Scientist: The site on the outer-membrane lipoprotein LolB from Burkholderiales mixes oily side chains with polar groups. How can a minibinder cover the former while satisfying the latter?

The target sequence: MQRALCVKVARRSTVIFFATLFIAGCANNTRVTAPKDQGLAVAQVWAGRLSLQVQGTPDGVAPQSFSASFELSGQPERGVLTLISPLGNVLGVLKWVPGEAVLDSGDGKLQRFSSVESFLTQSTGAAVPMTALFGWLQGDDTPVPGWTADLTKLREGRISARRDQPSPQASLRVVLDQ

The starting binder: QEEESSSEFLKSPKFLRALRRFFRGNPELFRRFLERFGIDPALAEAVEDDDEYDEGAERVASVLVFFFLFSLPPPPQ

Colleague: Every structure and outcome here is a computed prediction, with no binding measurements behind it.

Scientist: Binder Phe22 touches target Gln64 and Phe66, and binder Leu72 touches target Val54 and Arg163. Does Phe22Trp with Leu72Met improve or spoil binding?

Colleague: Neither, by prediction, so the starting design remains our reference. Trp22 loses the backbone hydrogen bond to Gln64, and Met72 trades Val54 for target Pro168. Gains and losses may cancel.

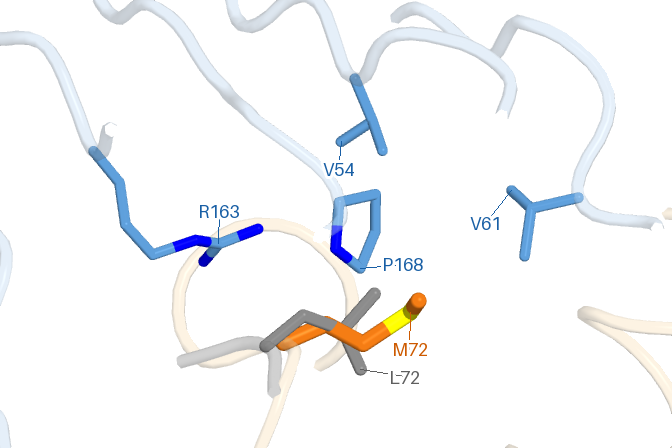
Leu72Met near target Val54, Arg163 and Pro168, with the old side chain gray, the new orange and the target blue. Throughout, dashed lines are the polar contacts of just the one model drawn; some don't hold up in repeat predictions, and the text doesn't count them.

Scientist: Binder Phe9 and Val60 meet target Gln111, the valine also reaching Leu103 and Phe113. Does Phe9Tyr with Val60His leave binding unchanged?

Colleague: Yes, essentially, in the model, and the reference stays. Tyr9 only grazes the target. His60 hydrogen-bonds to target Ser105 and Gln111, perhaps offsetting its lost Phe113 contact.

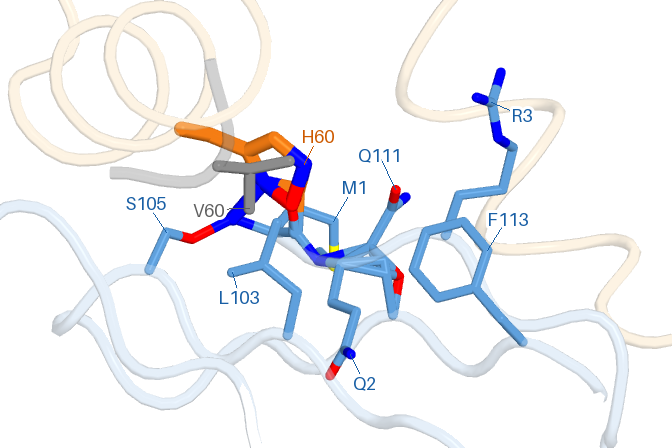
Val60His beside target Leu103, Ser105, Gln111 and Phe113.

Scientist: Binder Val63 rests against target Leu103, and binder Phe66 against target Leu50, Leu52, Phe66 and Leu83. Is Val63Leu with Phe66Val a gain or a loss?

Colleague: A large predicted loss. This candidate has no reliable placement. Valine may underfill the ring's space, or leucine may crowd its neighbors.

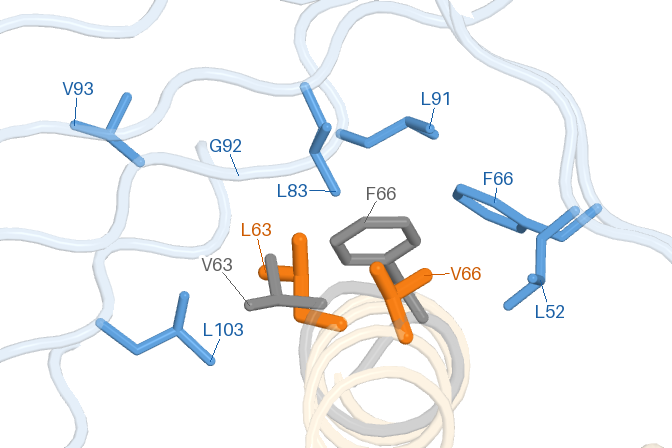
Val63Leu and Phe66Val near target Leu52, Phe66, Leu83 and Leu103.

Scientist: Binder Phe23 and Leu69 touch target Gln64, the leucine also meeting Leu52 and Val54. Suppose Phe23Tyr and Leu69Ile are introduced. What happens?

Colleague: Predicted binding weakens greatly. Tyr23 keeps Gln64, while Ile69 loses it. Branching nearer the backbone may fit this helix poorly, though the contacts hardly explain so large a drop.

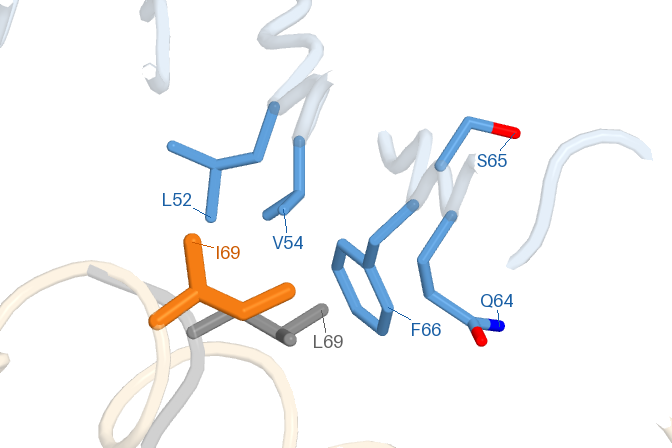
Leu69Ile beside target Leu52, Val54 and Gln64.

Scientist: Does Leu69Tyr, at that same patch, improve or spoil binding when paired with Phe9Gln, which replaces the ring against target Gln111?

Colleague: It spoils predicted binding badly, leaving no dependable pose. Tyrosine may be too bulky there, but glutamine could share the blame.

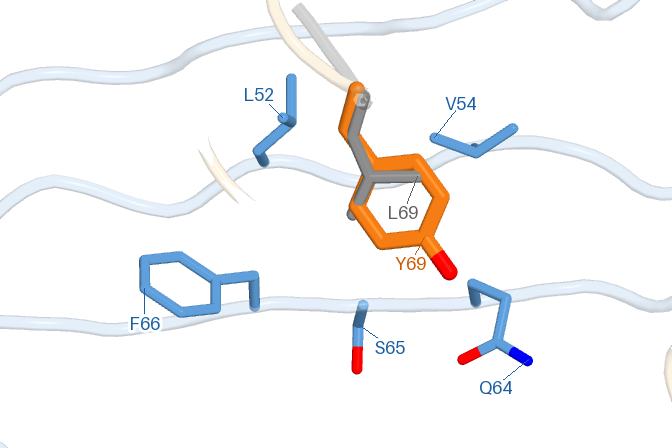
Leu69Tyr near target Leu52, Val54 and Gln64.

Scientist: Binder Val63 and Leu64 both lean on target Leu103. Does Val63Ser with Leu64Lys leave binding unchanged?

Colleague: No, computed binding falls sharply, and the placement is uncertain. A hydroxyl and a charge probably pay dearly for shedding water against a leucine.

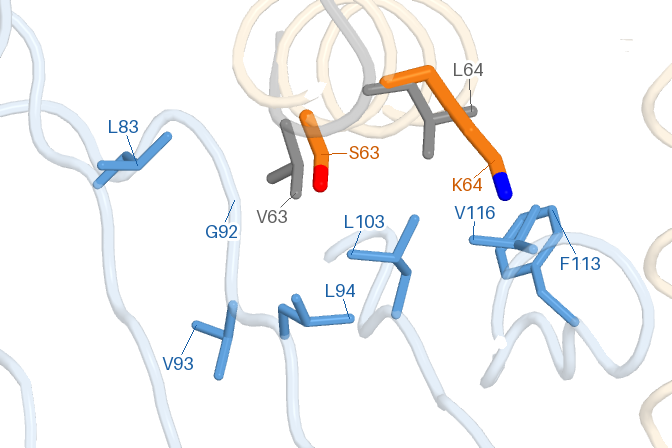
Val63Ser and Leu64Lys, laid onto the reference pose, near target Leu94, Leu103 and Phe113.

Scientist: Binder Glu58 has no lasting target contact, while Val60 meets target Leu103, Gln111 and Phe113. Is Glu58Asp with Val60Pro a gain or a loss?

Colleague: A predicted wash, so neither is kept. Asp58 stays unengaged, and Pro60 touches target Leu103 and Ser105. Proline often disrupts helices but seems tolerated here.

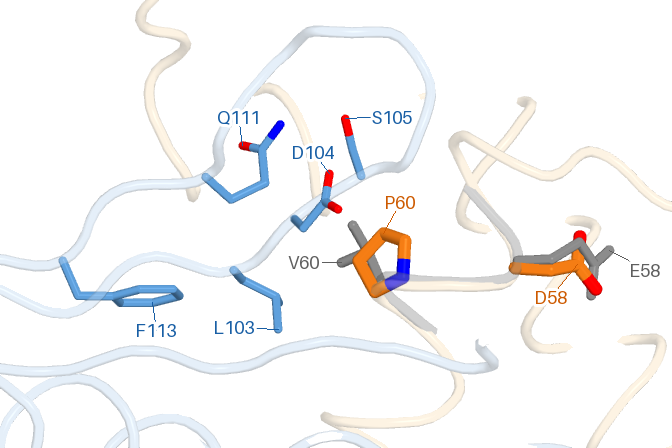
Val60Pro and Glu58Asp, with target Leu103, Ser105 and Gln111.

Scientist: Binder Glu2 pairs its backbone with target Leu110, and binder Asn26 hydrogen-bonds to target Ala62 and Gln64. What if Glu2Gln and Asn26Leu are introduced?

Colleague: Modelled binding becomes far weaker, with no trustworthy pose. Glutamine can preserve backbone pairing, whereas leucine cannot replace side-chain hydrogen bonds, making Asn26Leu the likelier cause.

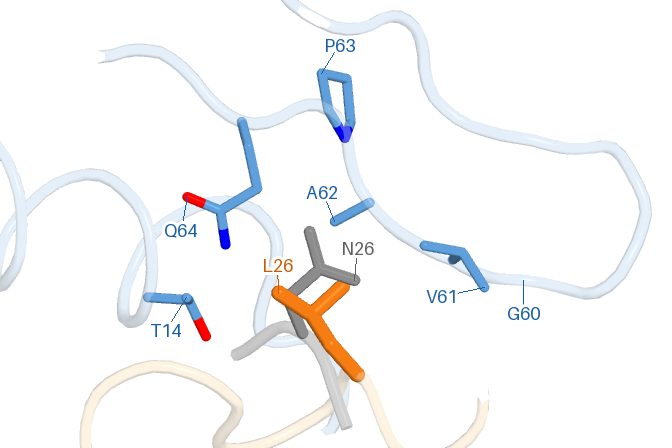
Asn26Leu near target Ala62, Pro63 and Gln64.

Scientist: Binder Arg59 hydrogen-bonds to target Val90's backbone, and binder Phe67 nestles among target Leu81, Leu94, Phe119, Leu120 and Met130. Does Arg59Trp with Phe67Leu improve or spoil binding?

Colleague: It spoils it severely in the prediction. Trp59 lies against target Leu83, Leu91, Gly92 and Leu103, while Leu67 keeps only Phe119. The binder shifts and loses its backbone pairing with target Leu110. Added bulk, an underfilled pocket or both could be responsible.

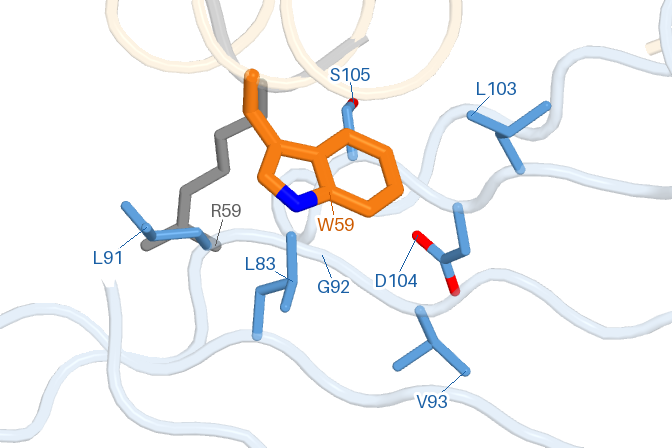
Arg59Trp near target Leu83, Leu91 and Leu103, with the old binder laid onto the new pose.

Scientist: Binder Phe23 touches target Gln64, and binder Arg36 touches target Phe119. Does Phe23His with Arg36Tyr leave binding unchanged?

Colleague: No, predicted binding goes down. Tyr36 hydrogen-bonds to target Leu120's backbone, but His23 disengages and binder Phe22 leaves target Phe66. The losses may outweigh the new bond.

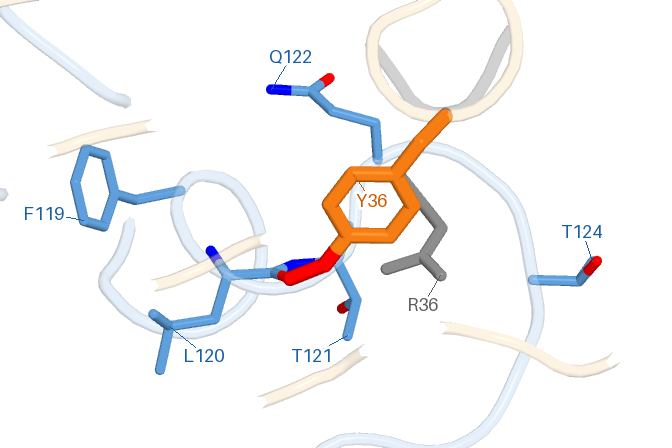
Arg36Tyr beside target Phe119, Leu120 and Thr121.

Scientist: Binder Glu3 touches target Leu110 and forms a salt bridge with target Arg112. Binder Phe70 meets target Leu52, Pro129 and Trp147. Is Glu3Ile with Phe70Leu a gain or a loss?

Colleague: A predicted gain, and this candidate becomes the reference. Ile3 lies against Leu110 and Arg112, binder Glu4 adds backbone pairing with Arg112, and Leu70 retains Leu52 and Trp147. Isoleucine's preference for strands may help, though either mutation could supply the gain.

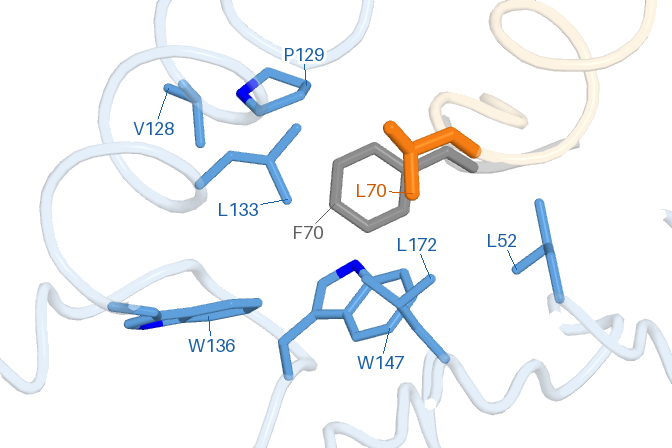
Phe70Leu among target Leu52, Pro129 and Trp147.

Scientist: Binder Gln1 touches target Leu110, and binder Phe66 fills the cluster around target Leu50, Leu52 and Leu83. Suppose Gln1Leu and Phe66Ala are introduced. What follows?

Colleague: Expected binding drops steeply. Leu1 has no steady partner, and Ala66 reaches only target Phe66. As with valine earlier, a small side chain probably leaves a hydrophobic gap.

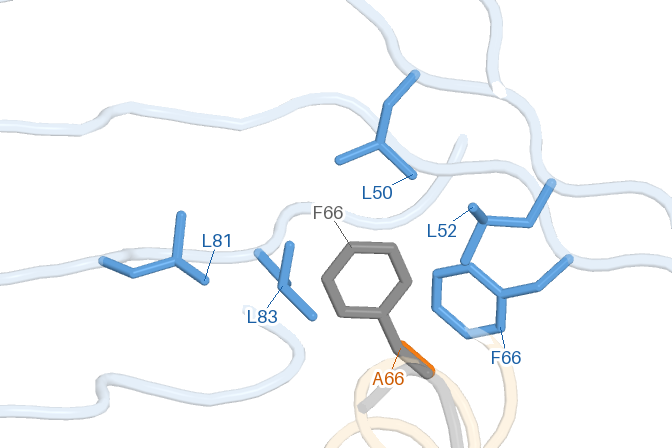
Phe66Ala among target Leu50, Leu52, Phe66 and Leu83.

Scientist: Binder Ile3 meets target Leu110 and Arg112, and binder Arg59 now rests on target Val90 and Leu91. Does Ile3Glu with Arg59Lys improve or spoil binding?

Colleague: Neither, as modelled, so the reference holds. Glu3 regains its salt bridge, and Lys59 hydrogen-bonds to Val90's backbone. Isoleucine may be dispensable, unless lysine compensates for its removal.

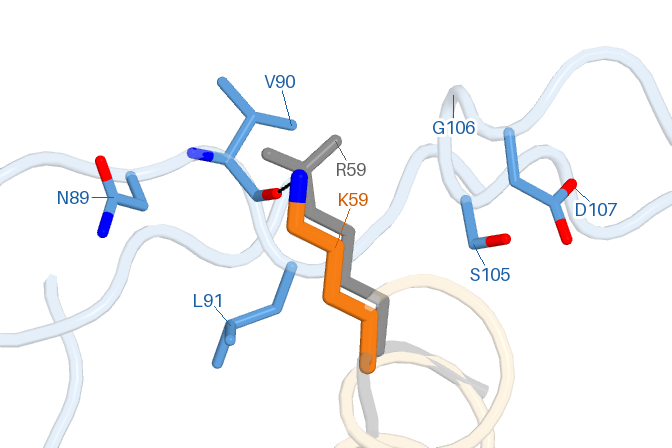
Arg59Lys beside target Val90, Leu91 and Ser105.

Scientist: Binder Glu28 touches target Gly60 and Val61, and binder Leu64 touches target Leu103 and Phe113. Does Glu28Gln with Leu64Met leave binding unchanged?

Colleague: Yes, predicted binding is about level, and neither is kept. Both retain their partners, and Met64 adds target Phe119. Similar shape at one position and similar oiliness at the other probably suffice.

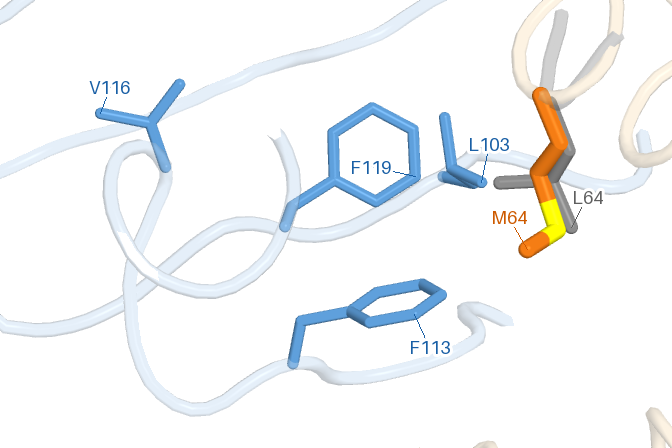
Leu64Met near target Leu103, Phe113 and Phe119.

Scientist: Binder Ser5 just brushes target Gln111 and Arg112, and binder Pro75 makes no persistent contact. Is Ser5Asp with Pro75Ala a gain or a loss?

Colleague: A computed gain, giving a new reference. Neither residue engages further, although binder Ser71 now meets target Ala127. Aspartate might attract Arg112, but the contacts offer no clear explanation.

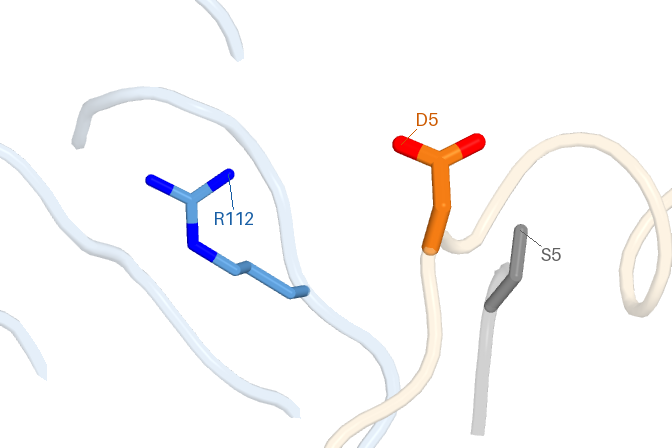
Ser5Asp near target Arg112.

Scientist: Which candidate is best overall?

Colleague: That one, carrying Glu3Ile, Ser5Asp, Phe70Leu and Pro75Ala. It has a confidently modelled interface and is predicted to bind better than the start.

Its sequence: QEIEDSSEFLKSPKFLRALRRFFRGNPELFRRFLERFGIDPALAEAVEDDDEYDEGAERVASVLVFFFLLSLPPAPQ

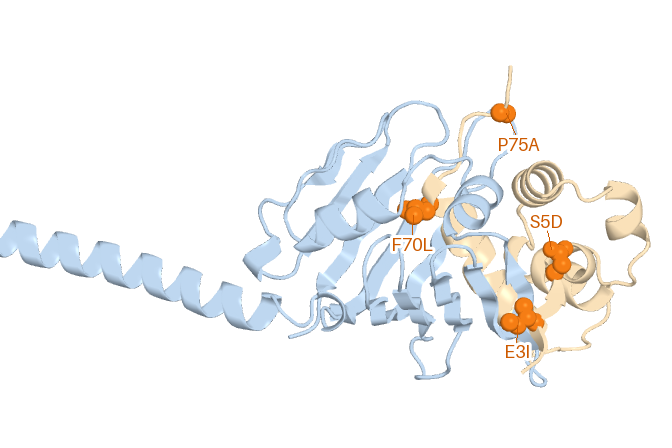
The whole final complex, with the target pale blue, the binder pale orange and the mutated side chains as orange spheres.

Scientist: What does this target want from a binder?

Colleague: The predictions favor a hydrophobic helix face on the binder: Val63, leucine or methionine at 64, phenylalanines at 66 and 67 to fill leucine-rich hollows, and leucines at 69 and 70. Around it, they favor a binder strand pairing with target Leu110 and Arg112, binder Phe23 against target Gln64, and a hydrogen-bonding side chain at binder position 26. Binder Ile3, Asp5 and Ala75 accompany gains, position 60 tolerates variety, and 59 accepts arginine or lysine.

They disfavor shrinking binder Phe66 or Phe67, making 63 and 64 polar, reshaping Leu69 or making Asn26 oily. Because the mutations come in pairs, each single-position preference remains an inference.